# Shaping an antibody Fv against a carrier domain

The target is a carrier domain-containing protein from Actinomycetes: MTAPEAQVDTELRPRVVEAMTEVIARLSERDGPVTEDMDMADELGLSSSLGLELLLEVEERLGVQIDVENMRTDELRTVGQLATFIASHCRPW

The starting Fv is: VH: QVQLVQSGAEVKKPGASVKVSCKASGYTFTDSAMNWVRQAPGQGLEWMGEILISSGITYYDEKFQGRVTMTRDTSISTAYMELSRLRSDDTAVYYCARSLNTITGGADYWGQGTTVTVSS VL: DIQMTQSPSFLSASVGDRVTITCRASQSVSTGLAWYQQKPEKAPKRLIYKASILQSGVPSRFSGSGSGTEFTLTISSLQPEDFATYYCQQVLKIPPTFGQGTKLEIK

The predicted pose of the binder on its target:
């Protein structure tokens, strides 16, 4: 059983998705669209350093602090999964 | 319980190659990247490269480009680092170190190290 | 490549002392900074990630701070088991470079 489900901020989540897709598109140098279903490692080729860069840039763009201590990385493989996590596990700066 | 177990010590002559293995257990191997870091006697830590386990994509420090090959076999949860055209200043302890794919950067679990000695 | 410079390279201190080790990056790495402890003939152990977040299981006497180009690792009350070499590593840009290390010895 995972930890109790945190509430997803439904106004924030679209903004998180937008920020993530823009940053990933730049970092991965892809020609096609970045979609929520895509696996960040397998399909987008994001290294651990590029993944941290994504997280930090999303924090900066949105003015939020993401609670990484509760992050279960084995459950956060796709763009959409991470977006949902961020939208439910952050607070304003 | 996360564990990384490396192959045993190696003694090599200049010009040879060495291949070090790192067997992972206690986590989903494909959800991670494997870093390789070396440490010459009495010296600091030197990052060599990483492999994204699921995709097989590699990033190497320019210093080792052309001499290092990082691979993995997901069926046995094992990562490999091969360094060719060895010379005496490649004498070091070689570590594998796990990092998670998406978030924290850096290595949270390390293997025990493999001593590689290059001498004539 | 981003150069990481630690200071001091060597530090002698007594049990109970407050110890501060610094790390300077040649360009901003935001909070993409980790700290490691390495004891003789052992693998490094991560203490701090994202500049200030304490790795689970690491004693609370360890803390990290900083952002951009200047970072500190602080041990608030030095214990006998803390004598080791400490490394910072920037983890924002490839190659993720280490500092040269700070050896902490008992006085």
């Amino acid at each position: 059983m995972t930890a109790p489900e945190a509430q997803v901020d439904t106004e924030l989540r679209p903004r998180v998705v937008e920020a993530m897709t823009e940053v990933i598109a730049r970092l991965s140098e892809r020609d096609g669209p970045v979609t929520e279903d895509m696996d960040m490692a397998d399909e987008l080729g994001l290294s651990s350093s590029l993944g941290l860069e994504l997280l930090l840039e999303v924090e900066e763009r949105l003015g939020v602090q993401i609670d990484v201590e509760n992050m279960r990385t084995d459950e956060l493989r796709t763009v959409g999964q991470l977006a949902t996590f961020i939208a439910s596990h952050c607070r304003p700066w | 319980q996360v564990q990384l177990v490396q192959s045993g010590a190696e003694v090599k002559k200049p010009g040879a190659s060495v291949k070090v293995s790192c067997k992972a257990s206690g986590y989903t191997f494909t959800d991670s990247a494997m870093n390789w870091v070396r440490q010459a006697p009495g010296q600091g830590l030197e990052w060599m490269g990483e492999i994204l386990i699921s995709s097989g994509i590699t990033y190497y420090d320019e210093k080792f480009q052309g001499r290092v090959t990082m691979t993995r076999d997901t069926s046995i949860s094992t990562a490999y680092m091969e360094l060719s055209r060895l010379r005496s200043d490649d004498t070091a302890v070689y570590y594998c170190a796990r990092s998670l794919n998406t978030i924290t950067g850096g290595a949270d679990y390390w293997g025990q190290g493999t001593t590689v000695t290059v001498s004539s | 490549d981003i150069q990481m410079t630690q200071s001091p390279s060597f530090l002698s201190a007594s049990v109970g002392d407050r110890v501060t080790i610094t790390c300077r990056a040649s360009q901003s790495v935001s909070t993409g900074l980790a700290w490691y402890q390495q004891k003789p003939e052992k693998a490094p152990k991560r203490l701090i990630y994202k500049a200030s977040i304490l790795q689970s299981g690491v004693p609370s006497r360890f803390s990290g701070s900083g952002s951009g180009t200047e970072f500190t690792l602080t041990i608030s009350s030095l214990q006998p088991e803390d004598f080791a070499t400490y490394y910072c590593q920037q983890v924002l840009k490839i190659p993720p470079t280490f500092g040269q290390g700070t050896k902490l010895e008992i006085k």

The target site combines a loop and helix spanning Gly45 to Ser49, hydrophobic residues such as Leu52, Leu56 and Val68, and the charged Asp42, Glu53, Glu59 and Arg77.

H: and L: mark the binder's heavy and light chains, while target residues have no prefix. Numbering is sequential along each chain. Each trial modifies the best design so far, called the parent. Every structure, gain, loss and tie here is computed rather than measured.

## Trial 1

Does changing H:asparagine 101 to leucine and L:isoleucine 94 to asparagine give a binder at least as good as the parent?

Prediction: Yes, a better one. The starting Fv has no reliable placement on the target, but this variant does. L:Asn94 hydrogen-bonds to Ser49, which an isoleucine side chain cannot do, and H:Leu101 grazes Ala41, Ser48 and Gly51. Both substitutions carry forward.

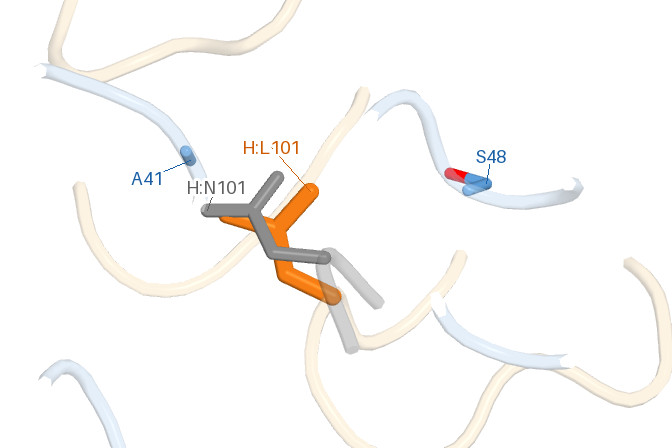
H:asparagine 101 to leucine beside Ala41 and Ser48, with the old side chain gray, the new one orange and target residues blue. Here and below, any dashes link polar atoms that lie close in one sampled model; the text follows the consensus of the predictions, so the two can differ.

## Trial 2

Imagine changing H:threonine 104 to leucine and L:threonine 31 to tyrosine. How does affinity compare?

Prediction: Far lower, so the parent stays. H:Thr104 rests against Ser48 and Leu52, and L:Thr31 brushes Leu56. The variant has no convincing placement, perhaps because the larger side chains lack room.

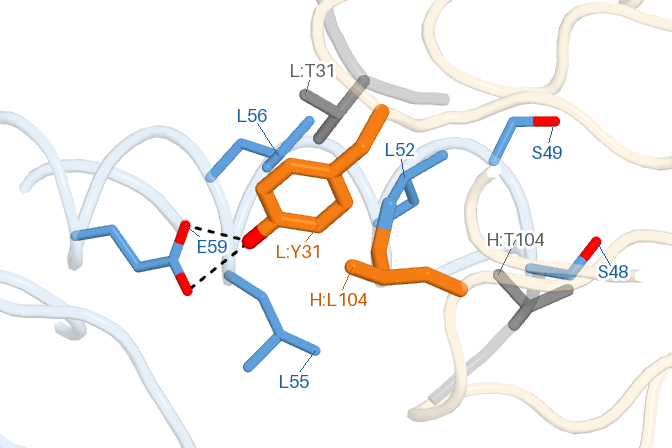
H:threonine 104 to leucine and L:threonine 31 to tyrosine, with Ser48, Leu52 and Leu56.

## Trial 3

Does changing H:serine 54 to arginine and L:valine 91 to leucine worsen binding?

Prediction: Yes, and both are dropped. H:Ser54 hydrogen-bonds to Asp42 and Arg77, while L:Val91 skims Ser49 and Leu52. The variant's position becomes uncertain, possibly through crowding or repulsion from Arg77.

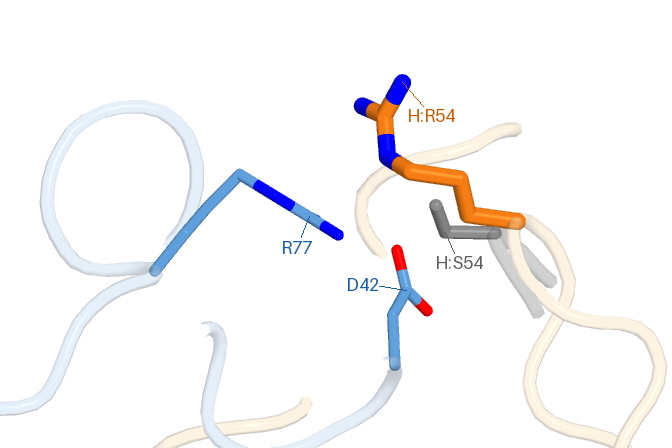
H:serine 54 to arginine, with Asp42 and Arg77.

## Trial 4

True or false: changing H:serine 54 to threonine and L:serine 30 to isoleucine beats the parent.

Prediction: False, it does far worse, with no dependable placement. Threonine keeps a hydroxyl, but its methyl may disturb the bonds to Asp42 and Arg77. Replacing L:Ser30, which grazes Leu56, could also be responsible. Neither is kept.

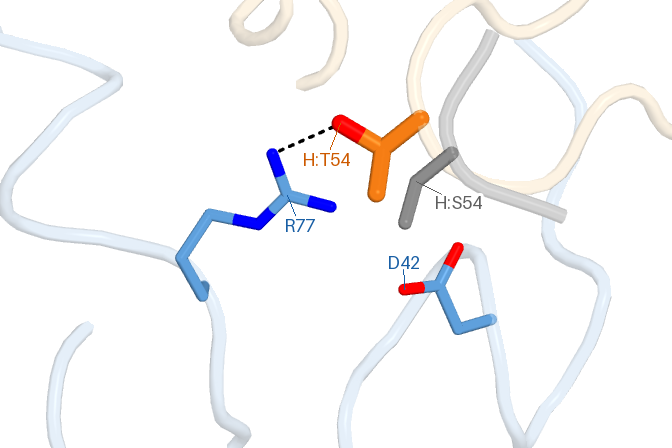
H:serine 54 to threonine, with Asp42 and Arg77.

## Trial 5

Does changing H:threonine 102 to tyrosine and L:lysine 93 to arginine make a stronger or weaker binder?

Prediction: Stronger, and both are kept. H:102, in CDR-H3, trades packing against Leu76 for Met40, while L:Arg93 preserves the salt bridge to Glu53. H:Asp31 loses its packing against Arg77. These exchanges do not clearly explain the gain.

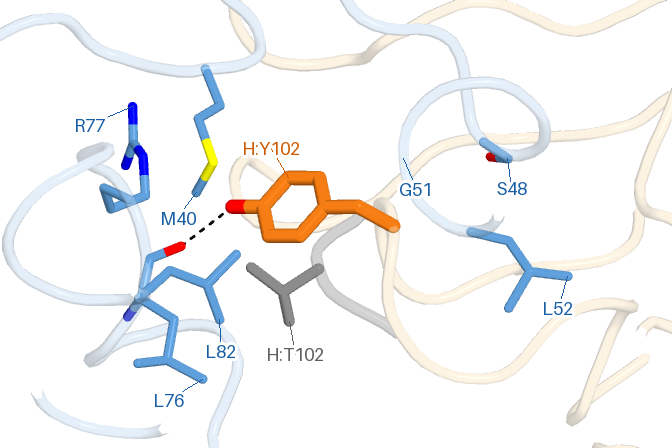
H:threonine 102 to tyrosine, with Met40, Leu76 and Arg77.

## Trial 6

Tighter or looser binding after H:serine 55 to leucine and L:asparagine 94 to histidine?

Prediction: Looser, so the parent stays. L:His94 still hydrogen-bonds to Ser49. H:Leu55 stays against Asp42 but loses the backbone hydrogen bond to it, a plausible cost, and H:Leu52 leaves Ser47. New contacts elsewhere, with Arg77 and Val68, apparently do not compensate.

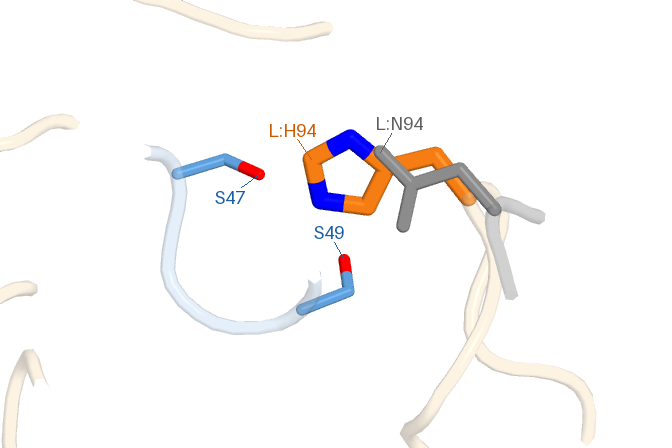
L:asparagine 94 to histidine, with Ser47 and Ser49.

## Trial 7

Does changing H:leucine 100 to proline and L:asparagine 94 to leucine at least match the parent?

Prediction: No, it falls short and is dropped. H:100 makes only light contact either way. L:Leu94 lies against Ser49 without asparagine's hydrogen bond. That loss may matter, although the L:Val91 backbone gains a bond to Ser49.

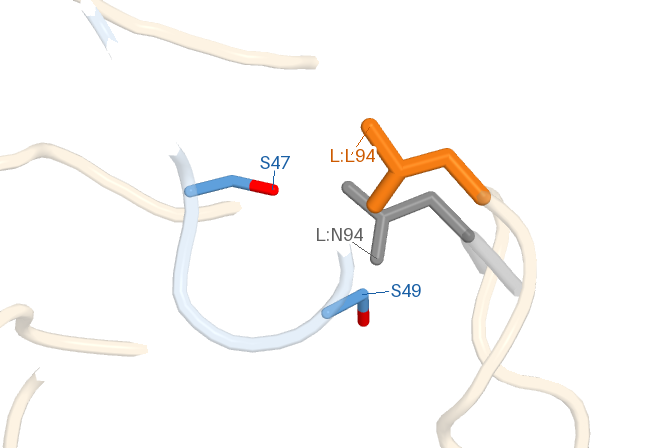
L:asparagine 94 to leucine, with Ser47 and Ser49.

## Trial 8

Imagine changing L:leucine 92 to methionine and L:arginine 93 to glutamine. What happens to affinity?

Prediction: It falls sharply, with no trustworthy placement. L:Leu92 sits against Leu52 and Glu53, and L:Arg93 pairs with Glu53. Neutral glutamine cannot form that salt bridge, and flexible methionine may fit less snugly. The parent stays.

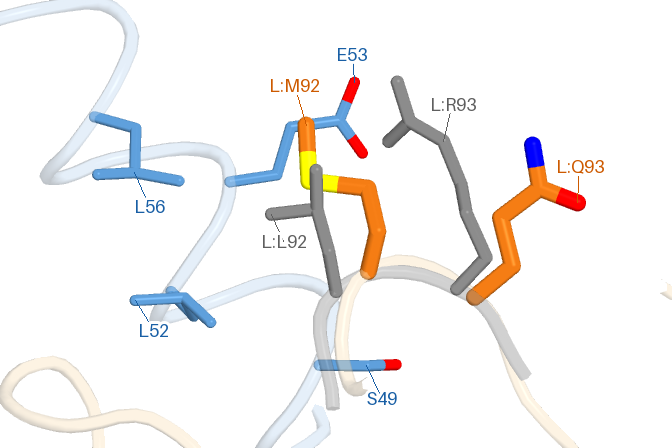
L:leucine 92 to methionine and L:arginine 93 to glutamine, with Leu52 and Glu53.

## Trial 9

Is binding worse after H:alanine 33 to tyrosine and L:valine 91 to alanine?

Prediction: No, better, and both carry forward. Where H:Ala33 only brushes Ser48, tyrosine lies against Ser47 and Ser48 and hydrogen-bonds to the backbone of Leu46 and Ser48. H:Leu52 shifts from Ser47 to Ala41 and Asp42. L:91 keeps its faint contacts, so the tyrosine seems the likelier contributor, though it is not tested alone.

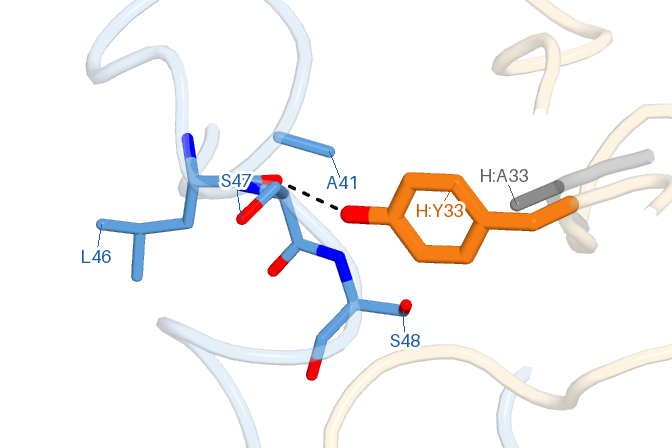
H:alanine 33 to tyrosine, with Leu46, Ser47 and Ser48.

## Trial 10

True or false: changing H:tyrosine 102 to threonine and L:alanine 91 to proline outperforms the parent.

Prediction: True, and both are kept. H:Thr102 returns to Leu76, giving up Met40 and a bond to the Ala41 backbone. L:Pro91 presses against Leu52, which alanine only grazes, and L:Leu92 gains Leu56. Better coverage of these leucines may outweigh the losses.

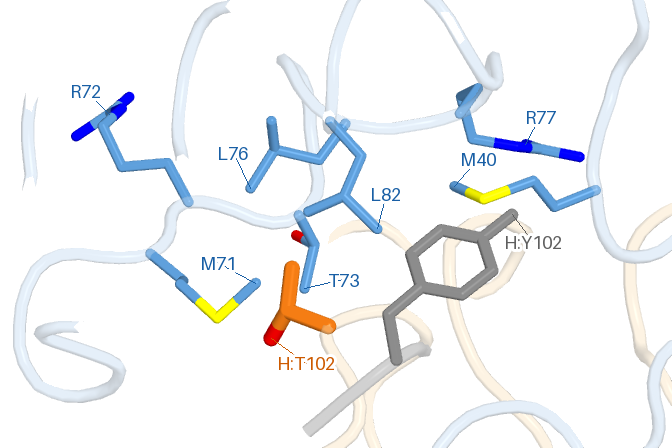
H:tyrosine 102 to threonine, with Met40, Thr73 and Leu76.

## Trial 11

Is the binder stronger or weaker with H:tyrosine 59 to leucine and L:serine 30 to aspartate?

Prediction: Weaker, so neither stays. H:Tyr59 hydrogen-bonds to the Gly45 backbone and rests on Ser47. Leucine loses the bond and most of that contact, a likely cost, and H:Ser55 loses its bond to Asp42. L:30 only skims Leu56 either way.

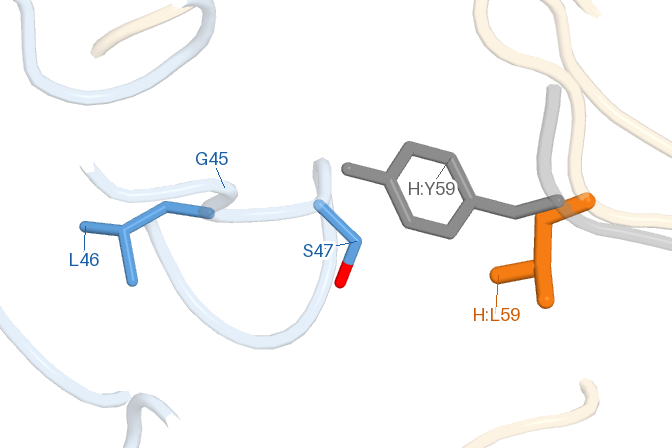
H:tyrosine 59 to leucine, with Gly45, Leu46 and Ser47.

## Trial 12

Tighter or looser after H:tyrosine 33 to alanine and H:isoleucine 103 to valine?

Prediction: Much looser, and both are dropped. H:Ala33 gives up the Leu46 backbone bond and the packing against Ser47 and Ser48. H:103 moves from Leu52 to Leu55, Val68 and Met71. With trial 9, this suggests the tyrosine matters, although the valine may share the blame.

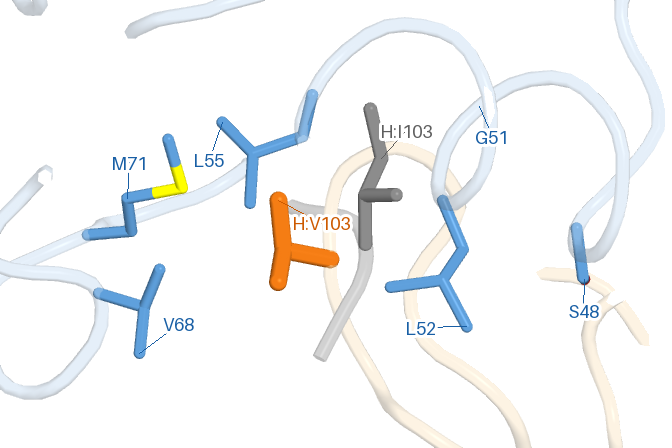
H:isoleucine 103 to valine, with Leu52, Leu55, Val68 and Met71.

## Trial 13

Does changing H:serine 55 to arginine and H:threonine 102 to tyrosine meet the parent's standard?

Prediction: No, it falls far short and is discarded. H:Arg55 loses serine's hydrogen bond and hardly contacts Asp42, despite their opposite charges. H:102 again swaps Leu76 for Met40. Since that swap accompanies a gain in trial 5, arginine is the likelier problem.

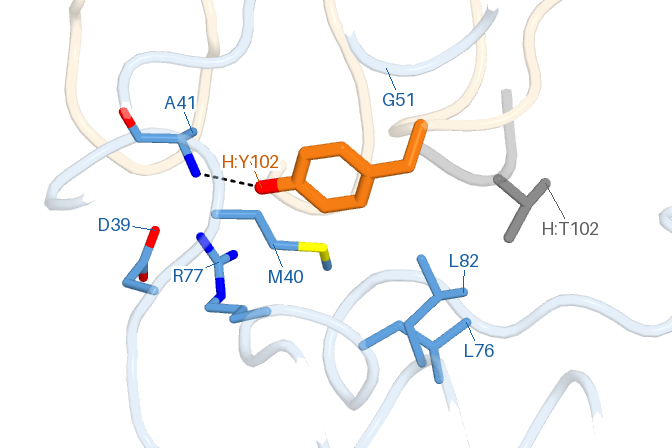
H:threonine 102 to tyrosine near Met40 and Leu76, with the parent overlaid on the new pose.

## Trial 14

Picture H:serine 55 to aspartate together with H:isoleucine 103 to phenylalanine. How does affinity compare?

Prediction: Lower, so the parent stays. H:Asp55 replaces a hydrogen bond to Asp42 with a nearby like charge, which probably repels it. H:Phe103 leaves Leu52 for Met40, Gly51 and Leu55, and H:Ser54 loses its bond to Arg77.

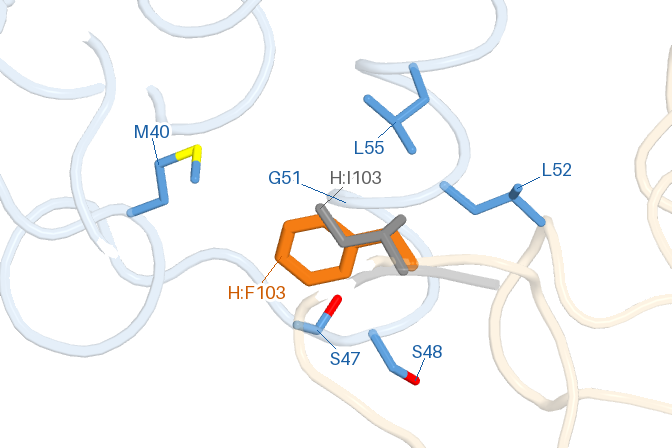
H:isoleucine 103 to phenylalanine, with Met40, Gly51, Leu52 and Leu55.

## Trial 15

Does changing L:lysine 50 to leucine and L:isoleucine 53 to lysine worsen binding?

Prediction: No, it is about equal, and the parent stays. L:50 loses Leu56 and its salt bridge to Glu59 but keeps Val68, while L:53 moves from Glu69 to Val68. New packing of H:Ile103 against Leu55 may help offset the losses.

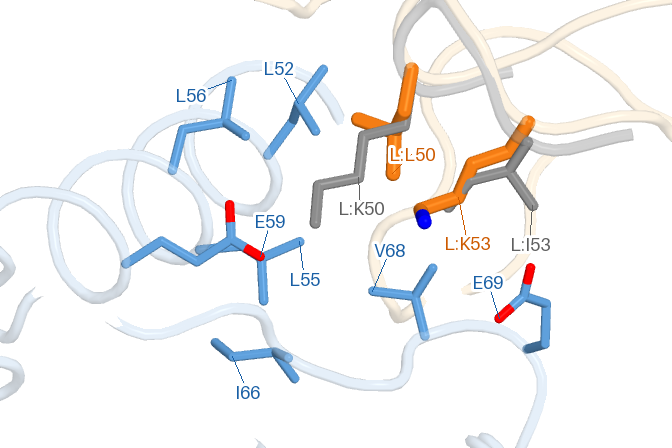
L:lysine 50 to leucine and L:isoleucine 53 to lysine, with Glu59, Val68 and Glu69.

## Trial 16

True or false: changing H:aspartate 31 to leucine and L:arginine 93 to leucine improves on the parent.

Prediction: False, it does far worse and is dropped. H:Leu31 lies against Thr73, Asp74 and Arg77 but lacks aspartate's salt bridge to Arg77. L:Leu93 loses the bridge to Glu53 and finds no lasting contact. Hydrophobic packing seems a poor replacement for these charge pairs.

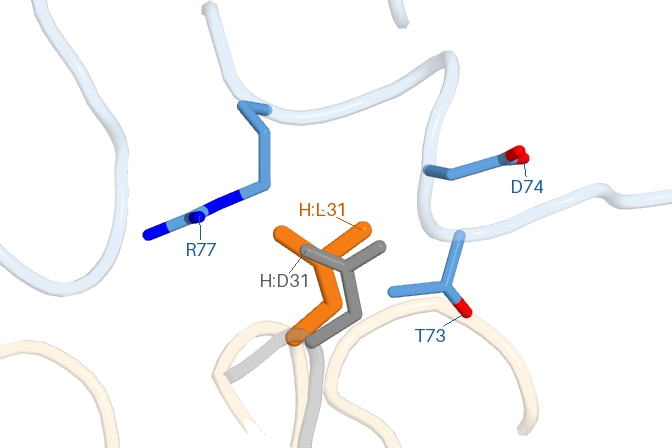
H:aspartate 31 to leucine, with Thr73, Asp74 and Arg77.

## Trial 17

Is the binder stronger or weaker after H:leucine 100 to proline and L:threonine 31 to lysine?

Prediction: Weaker, so neither is kept. H:Pro100 loses leucine's packing against Thr73, and both H:Ser54 and H:Leu101 lose their hold on Arg77. L:31 only grazes Leu56 either way. Proline may distort CDR-H3, which also fits trial 7.

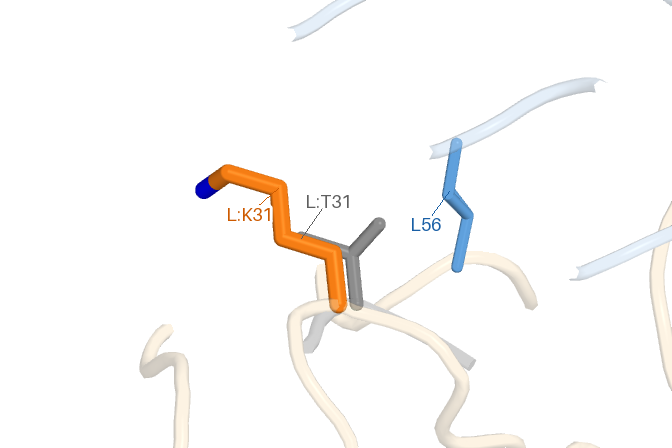
L:threonine 31 to lysine, with Leu56.

## What does this target want?

The best design comes from trial 10 and is predicted to bind far better than the start. It carries the new residues H:Tyr33, H:Leu101, L:Pro91, L:Arg93 and L:Asn94.

Its sequence is: VH: QVQLVQSGAEVKKPGASVKVSCKASGYTFTDSYMNWVRQAPGQGLEWMGEILISSGITYYDEKFQGRVTMTRDTSISTAYMELSRLRSDDTAVYYCARSLLTITGGADYWGQGTTVTVSS VL: DIQMTQSPSFLSASVGDRVTITCRASQSVSTGLAWYQQKPEKAPKRLIYKASILQSGVPSRFSGSGSGTEFTLTISSLQPEDFATYYCQQPLRNPPTFGQGTKLEIK

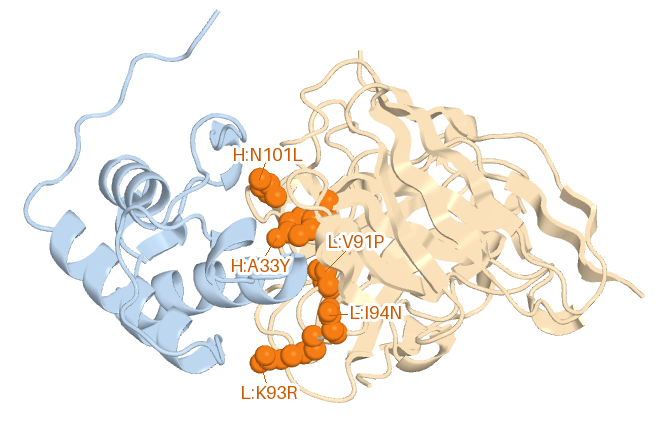
The final complex, with the target pale blue, the binder pale orange and side chains that differ from the start as orange spheres.

Because the substitutions come in pairs, individual preferences are inferred. The predictions favor tyrosines at H:33 and H:59 that reach the backbone around Gly45 and Leu46, small serines at H:54 and H:55 beside Asp42, and L:Asn94 at Ser49. They also favor hydrophobic cover for Leu52 from H:Ile103, L:Pro91 and L:Leu92, flanked by an acid at H:31 for Arg77 and a base at L:93 for Glu53. The salt bridge to Glu59 appears replaceable.

The predictions argue against bulk at H:54, H:55 or H:104, negative charge beside Asp42, proline at H:100, and removing the charges that meet Arg77 and Glu53.